A binder for this site on the LRAT domain-containing protein from Rhizorhabdus has to cover aromatic and other greasy side chains, many of them on loops, while accommodating the polar groups scattered among them. Burying oily surface is generally favorable, but burying a polar group without a hydrogen-bond partner has a cost.

The target sequence: MLDVLGIQYPGGYYGSRRDLSGVKLADTTVNVFSDMAGGFGHAGIAVGDNPSTGFYPVEPGVGSATGFVPGEIRRDDMSRPHRSYRLPTTPAQEAAIRQSMAEHAADEYNLFLNNCLSWVRARMKDGGVDTAPAFWPNGFIETQRPWIK

The starting design, a 66-residue minibinder that meets the target with two helices: IREEIAALDRVAREDRAQLRAYRRHARDTGSPGAIAFYRRERRLYRIMVRLYRAYRASLVRRLRAQ

Co-folded model of the target and the binder:
Amino acid sequence: MLDVLGIQYPGGYYGSRRDLSGVKLADTTVNVFSDMAGGFGHAGIAVGDNPSTGFYPVEPGVGSATGFVPGEIRRDDMSRPHRSYRLPTTPAQEAAIRQSMAEHAADEYNLFLNNCLSWVRARMKDGGVDTAPAFWPNGFIETQRPWIK
Amino acid sequence: IREEIAALDRVAREDRAQLRAYRRHARDTGSPGAIAFYRRERRLYRIMVRLYRAYRASLVRRLRAQ
Repeated sequence: MLDVLGIQYPGGYYGSRRDLSGVKLADTTVNVFSDMAGGFGHAGIAVGDNPSTGFYPVEPGVGSATGFVPGEIRRDDMSRPHRSYRLPTTPAQEAAIRQSMAEHAADEYNLFLNNCLSWVRARMKDGGVDTAPAFWPNGFIETQRPWIK
Repeated sequence: IREEIAALDRVAREDRAQLRAYRRHARDTGSPGAIAFYRRERRLYRIMVRLYRAYRASLVRRLRAQ
């Protein structure tokens, strides 16, 4: 099946799901917004049926490039161009991810050490869901493909 | 401050290792898509390295001012 976003890779498309040992699943979805942050991109997360949310600096600007600034969870603007990467997850994994998100809602933002992508990846890892590391959001989906690992 | 410098250096090493993995994959497959992806990631990495160096330099200055 052709992906609606033109992505040919099984991990970053709509329509098909990866099963986890026959368990009926909701998905955890990473949404990558390509036109944000001057080409750096943004990554947000939709856990199960939750809206996509991400980790943002409270105030935009360059301060996060040389230090920690206040961060916050914010609903993503799904009207912006984006691509989605869906991972099958169990209810237990989803609950753990949500709890980690709540525990880290007041973290400080840093472009290198705790940005939108690294925050999302850390929350997923706390829920037992591993991802391959990427430099920044716009390379995340391509990095997850088995041929890059 | 010292810990922050160390964390930045770890991130920089991990990113360079990942860029090398992208290069190896592109070289091994010869795929135009993999080559294009590697070239895009290399360009962005070069931009981010400049930002990383500026941040690191600011931390070193702050450490020495203590």

All structures and binding effects here are computer predictions, not measurements. Each design mutates the baseline, meaning the best design so far, and is compared with it.

## A34D, M48I and R62I

What happens when helix 2 takes A34D, M48I and R62I together? Predicted binding is weaker. M48 lies against the target's F40 and F112, whereas the branched I48 keeps F112 and trades F40 for F135 and W136. The other two positions lose what were only glancing contacts. The binder shifts, and its L19, Y22 and E41 leave the target's F135, a possible cause that cannot be traced to any one mutation.

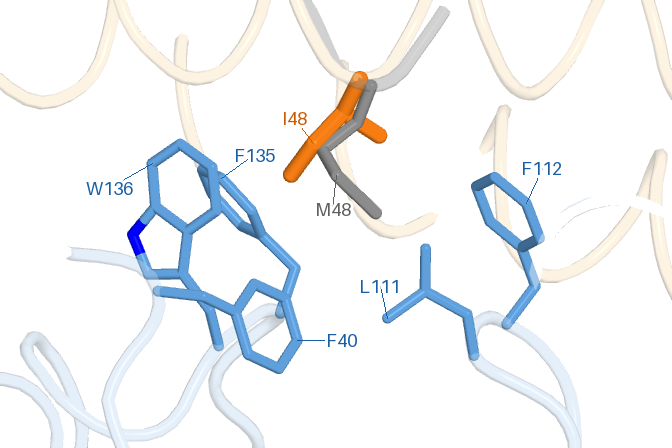
M48I near the target's F40, F112, F135 and W136, with the old side chain in gray, the new one in orange and target residues in blue. Dashes in these pictures mark polar contacts in a single prediction; the discussion ignores those that don't recur across predictions.

## A7T, L8H and R40E

How does the binder fare with A7T and L8H on helix 1 and R40E on helix 2? It is predicted to bind far more weakly, and no reliable complex emerges. In the baseline, A7 and L8 cover the target's L113, L8 also meets F112, and R40 hydrogen-bonds to the target backbone at N138. Polar groups may suit that greasy patch poorly, and glutamate cannot replace arginine as a hydrogen-bond donor.

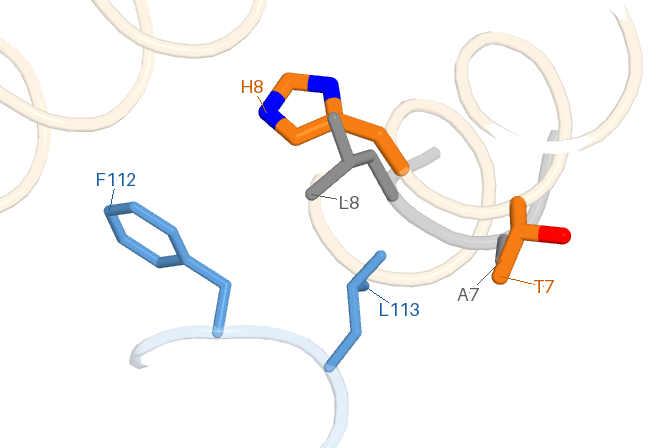
L8H and A7T beside the target's F112 and L113.

## E4M, Q18L and S58R

What about E4M and Q18L on helix 1, with S58R on helix 2? This design comes out behind in the prediction. M4 keeps the contact with the target's F68, and R58 gains a hydrogen bond to T66. However, L18 rests on the target's A134 and cannot make glutamine's bond to the P133 backbone. Packing on the target's L113 and F135 also thins, so the losses seem to outweigh the new bond.

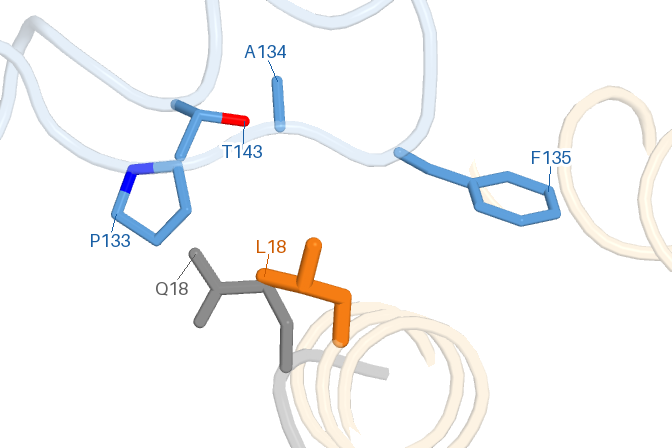
Q18L with the target's P133, A134, F135 and T143.

## E41D, L44I and Y55H

Do E41D, L44I and Y55H, all on helix 2, make a difference? The predicted effect is strongly negative, leaving no trustworthy pose to inspect. The baseline's E41 and L44 both touch the target's W136, while Y55 spans A65, T66, G67, N110 and F112. Aspartate and histidine each have less reach than the residue they replace, but this design cannot show which mutation matters.

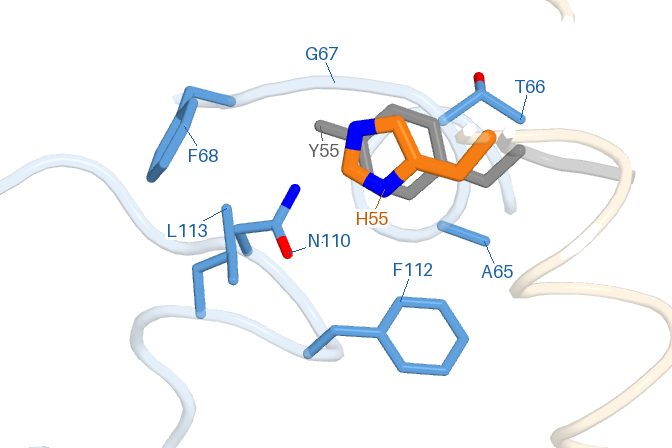
Y55H among the target's A65, T66, G67, N110 and F112.

## F37Y

What does one added hydroxyl do, in F37Y on helix 2? The binder is predicted to bind worse. F37 sits against the target's G139 and E142, and tyrosine retains only E142. The pose moves, bringing the binder's Y22 onto the target's W147 but pulling A7 and L8 off L113. The extra polar tip may be hard to fit without displacing the binder.

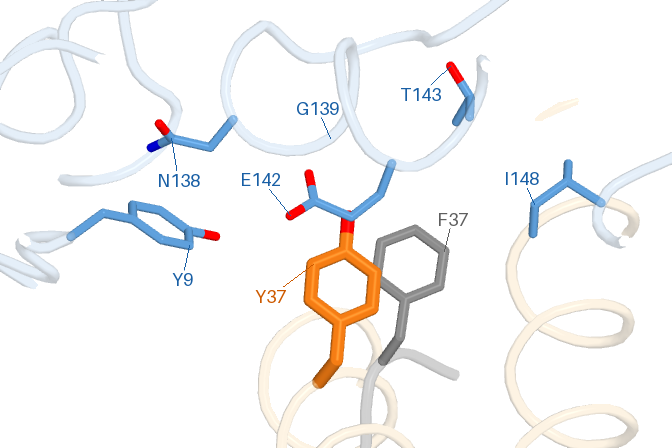
F37Y near the target's G139, E142 and T143.

## A7W

How does A7W, a big jump in size on helix 1, play out? Predicted binding weakens. Alanine nestles against the target's L113, while tryptophan reaches to F68 instead. The binder repositions and gains contacts around the target's P133 and T143, but its E4 loses F68 and its L8 loses both F112 and L113. The bulky ring probably disrupts its neighbors' packing.

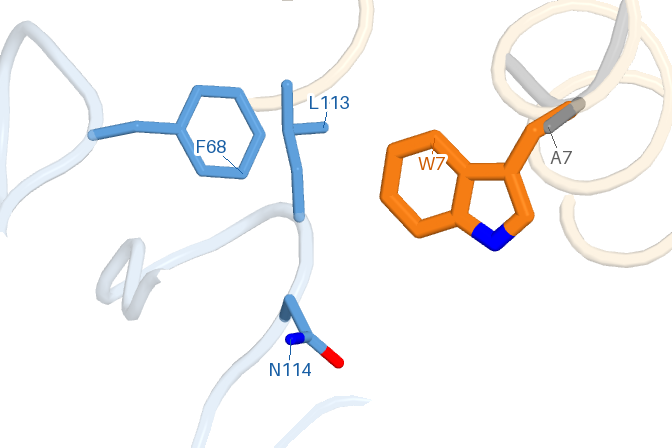
A7W near the target's F68 and L113, with the old binder laid onto the new pose.

## V11I, E41M and L44E

What follows from V11I on helix 1, plus E41M and L44E on helix 2? The trio is predicted to bind more weakly. I11 firms up a marginal contact with the target's L113. M41 still lies on the target's F135 and W136 but gives up glutamate's hydrogen bond to W136, and E44 sets a charge against that same ring. The lost bond and the added charge are both plausible costs.

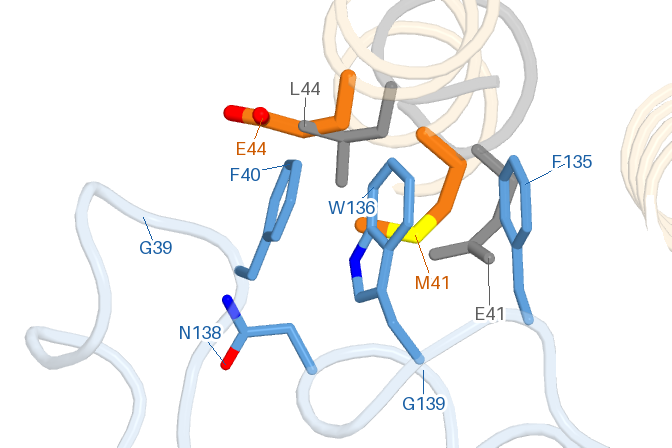
E41M and L44E around the target's F135 and W136.

## D15A, A34M and Y52F

Where do D15A on helix 1 and A34M and Y52F on helix 2 leave the binder? Predicted binding is essentially unchanged, so the baseline stays. A15 touches the target's W136 as well as F135, M34 finds no lasting partner, and F52 covers the target's F112 as tyrosine did. In a shifted pose, the binder's Q18 gains a bond to the F135 backbone while L19, Y22 and E41 leave that residue. The gains and losses may simply cancel.

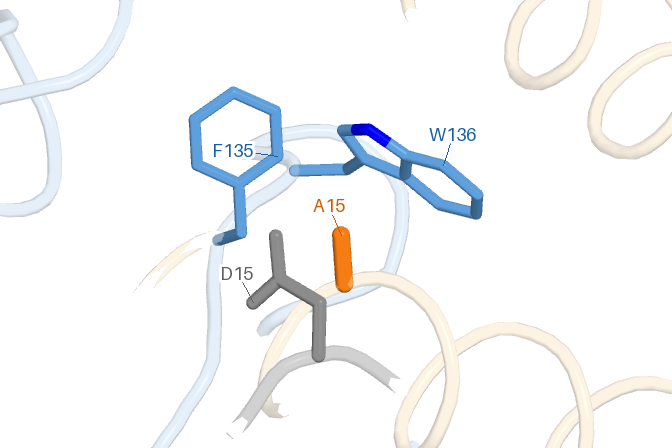
D15A next to the target's F135 and W136.

## L8F, D15E and H25A

And if helix 1 carries L8F, D15E and H25A? It falls far behind in the prediction. F8 and E15 keep their predecessors' partners, the target's F112 and L113 for one and F135 for the other. A25 touches the target's I148 but gives up histidine's packing and backbone hydrogen bond at W147. Several binder residues also leave F135, though the contacts do not fully explain so large a drop.

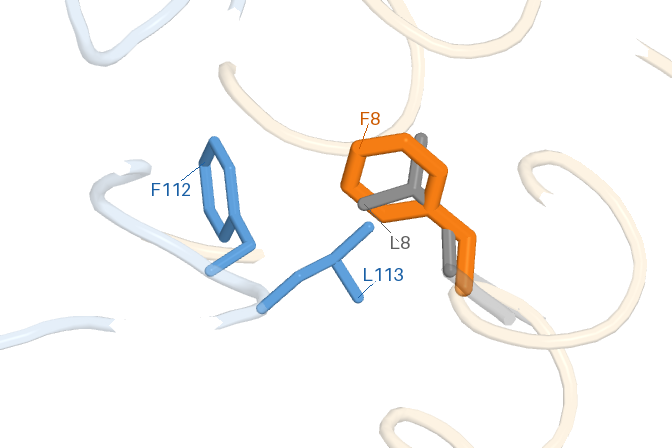
L8F against the target's F112 and L113.

## F37L

What does F37L on helix 2 change? In the prediction, it roughly ties the baseline and is not carried forward. Leucine keeps the target's E142 and swaps G139 for W147. As the binder shifts, helix 1 loses contacts at the target's F68 and L113 but gains others at F135, W136 and G139. An aromatic ring therefore seems dispensable here, although the tyrosine result suggests the position is selective.

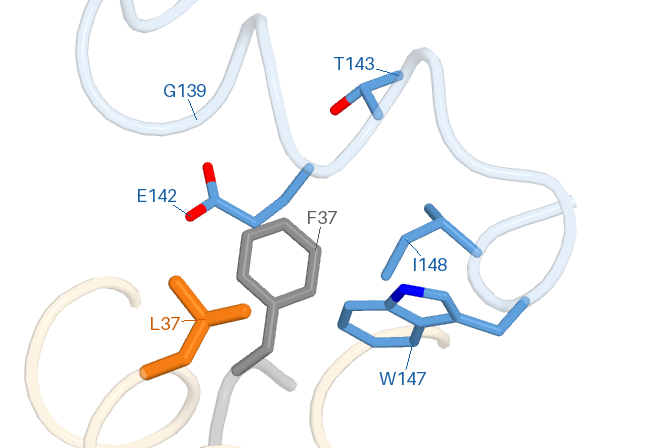
F37L with the target's G139, E142 and W147.

## H25L

Is H25L on helix 1 a useful exchange? Its predicted effect is negative. Leucine still leans on the target's W147 but cannot form histidine's hydrogen bond to that residue's backbone, and the binder's Y22 slips off F135. In this baseline, greasy contact alone appears not to replace a side chain that both packs and bonds.

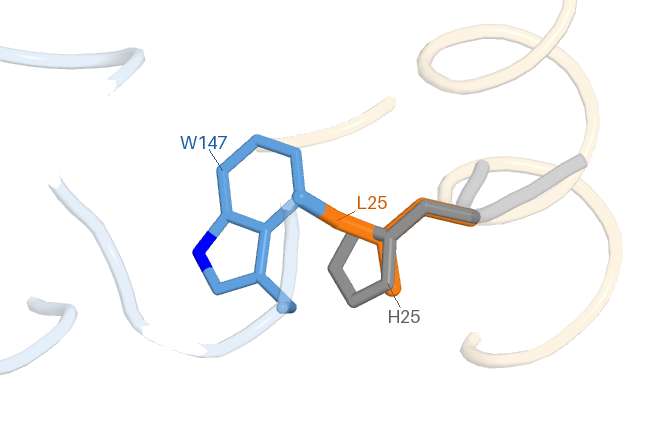
H25L beside the target's W147.

## L19M, L44K and Y52E

How do L19M on helix 1 and L44K and Y52E on helix 2 work together? Predicted binding is much weaker. M19 loses leucine's hold on the target's F135, K44 leaves W136 to bond with the G39 backbone, and E52 puts a carboxylate where tyrosine met F112. The pose shifts as well. Charged groups are probably poor substitutes for nonpolar packing on these rings, though no mutation is isolated.

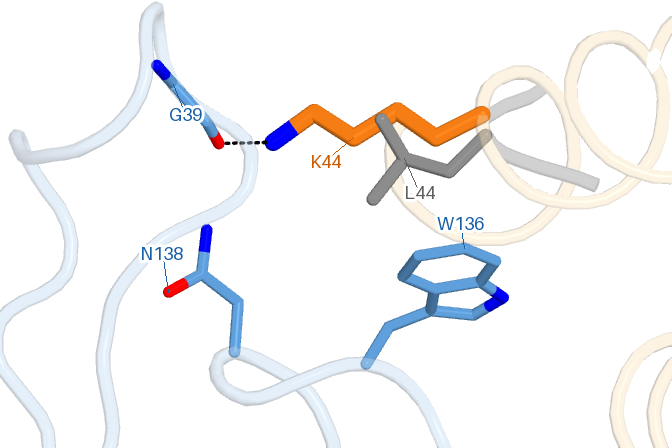
L44K near the target's G39, W136 and N138.

## R40Q

Does R40Q on helix 2 matter? Predicted binding stays about level, and the baseline keeps R40. The shorter glutamine drops arginine's hydrogen bond to the target's N138 backbone and makes no stable contact in its place. That bond seems to be worth little, perhaps because water can satisfy the same groups.

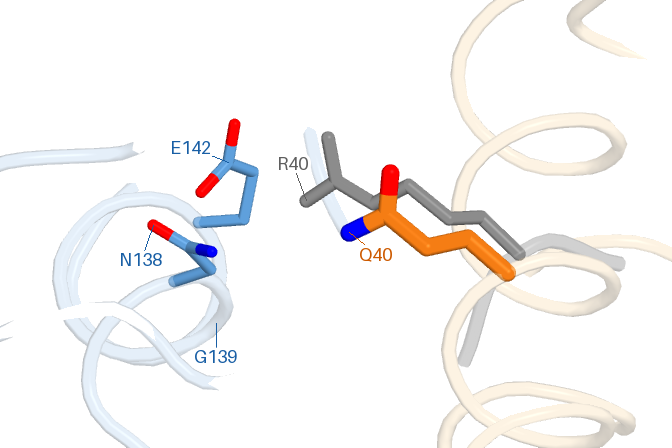
R40Q near the target's N138, G139 and E142.

## Y55R

What is the effect of Y55R alone, late in helix 2? The design is predicted to bind far worse, with no dependable docked structure. Tyrosine fits against the target's A65, T66, G67 and F112, and both packs on and hydrogen-bonds to N110. A flexible, charged arginine presumably cannot reproduce that fit. The sensitivity of this position also makes Y55H a suspect in the earlier triple mutant.

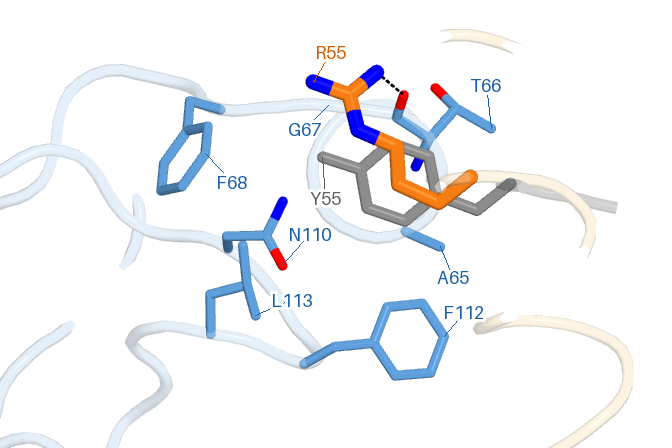
Y55R amid the target's A65, T66, G67, N110 and F112.

## E4K, L8F and E41F

What comes of E4K and L8F on helix 1 with E41F on helix 2? The predicted effect is sharply negative, and the binder has no convincing placement. The mutations reverse a charge beside the target's F68, add bulk at F112 and L113, and remove a hydrogen bond to W136. Both designs containing L8F fare badly, which hints at crowding, but neither tests it alone.

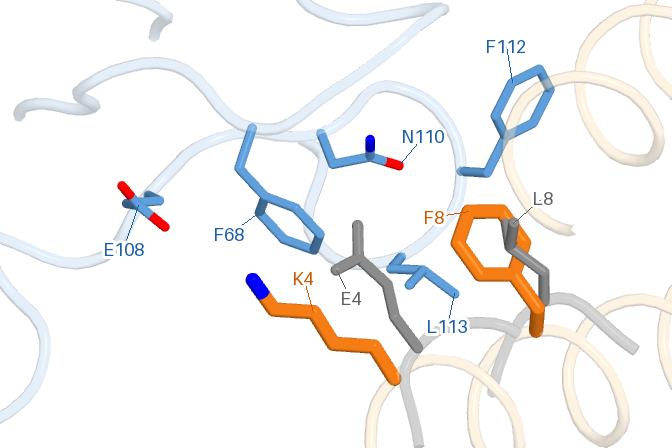
E4K and L8F near the target's F68, F112 and L113.

## L51F

How does L51F on helix 2 compare with the baseline? It comes out behind in the prediction. Phenylalanine meets the target's F112 just as leucine does, so the larger ring adds no new partner. Far along the interface, the binder's Y22 loses its hydrogen bond to the target's T143. The local contacts offer no clear explanation.

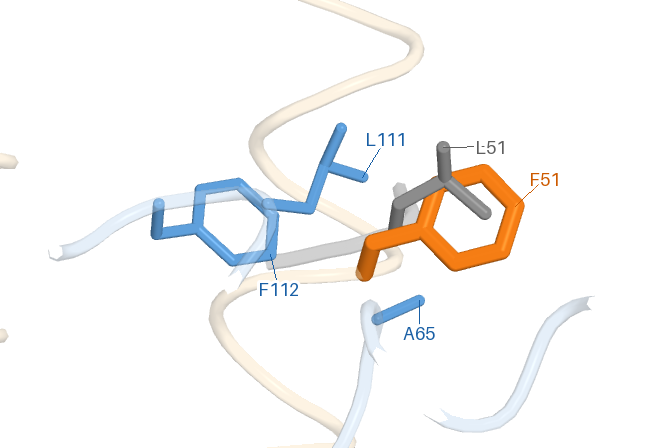
L51F beside the target's A65, L111 and F112.

## L44I

What does L44I on helix 2 do by itself? The binder is predicted to bind more tightly, and this becomes the new baseline. Isoleucine sits on the target's W136, as leucine did, and the binder's Q18 gains packing against P133. Branching closer to the backbone may give a snugger fit, though the contacts barely differ. The result also suggests that the earlier drop with L44I owed more to E41D or Y55H.

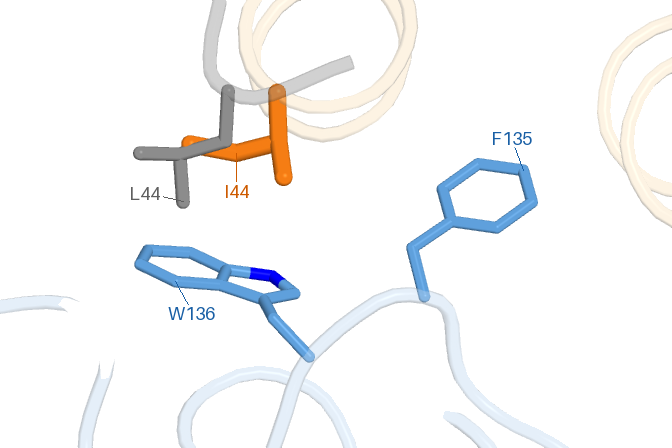
L44I against the target's F135 and W136.

## D15N, Y22R and E41W

With I44 in place, what do D15N and Y22R on helix 1 and E41W on helix 2 bring? Predicted binding is stronger, and all three are kept. Where E41 touched the target's F135 and bonded to W136, tryptophan spreads over A134, F135, W136, G139 and T143. R22 gives up tyrosine's contacts with the target's F135 and T143 and only grazes E142, while N15 stays on F135 without aspartate's charge.

The binder's Q18 moves its backbone bond from the target's P133 to F135, and H25 loses its bond to W147. Tryptophan may be filling room that Y22 vacates, but the three mutations share the credit.

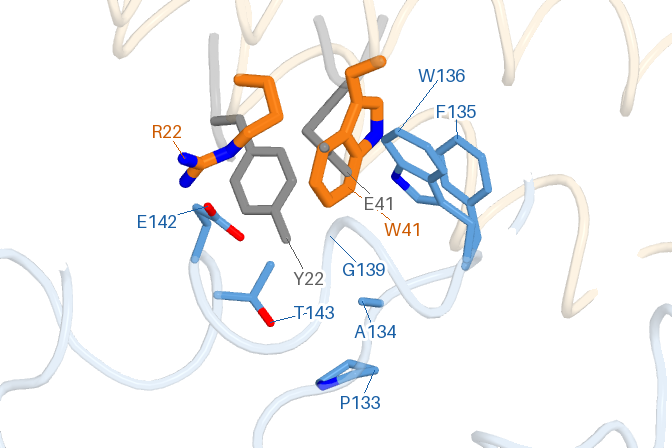
E41W and Y22R with the target's A134, F135, W136, G139, E142 and T143.

## What the target asks of a binder

The best design overall carries D15N, Y22R, E41W and L44I. It is predicted to bind far better than the start, with a confidently modelled interface.

Its sequence: IREEIAALDRVARENRAQLRARRRHARDTGSPGAIAFYRRWRRIYRIMVRLYRAYRASLVRRLRAQ

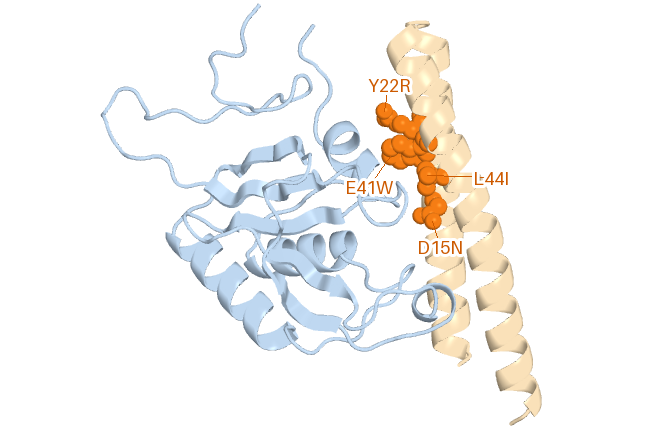
The whole final complex, with the target in pale blue, the binder in pale orange and side chains that differ from the start as orange spheres.

The predictions favor covering two aromatic patches. Around the target's F112 and L113, the binder uses a small A7, aliphatic L8, V11 and L51, a flexible M48 and an aromatic Y52. Beside them, Y55 supplies a ring and a hydrogen bond to the target's N110, and has the strongest evidence of being essential.

Around the target's F135 and W136, the predictions favor a branched, nonpolar I44 and a broad W41, the latter tested only alongside N15 and R22. The binder's Y45 adds packing and Q18 a backbone hydrogen bond. Phenylalanine or leucine suits position 37, and glutamine can stand in for R40.

They disfavor replacing Y55 with arginine, enlarging A7 or L51 to an aromatic, and adding a hydroxyl to F37. Evidence from combined mutations also argues, less firmly, against changing L8 or putting charges at binder positions 44 and 52.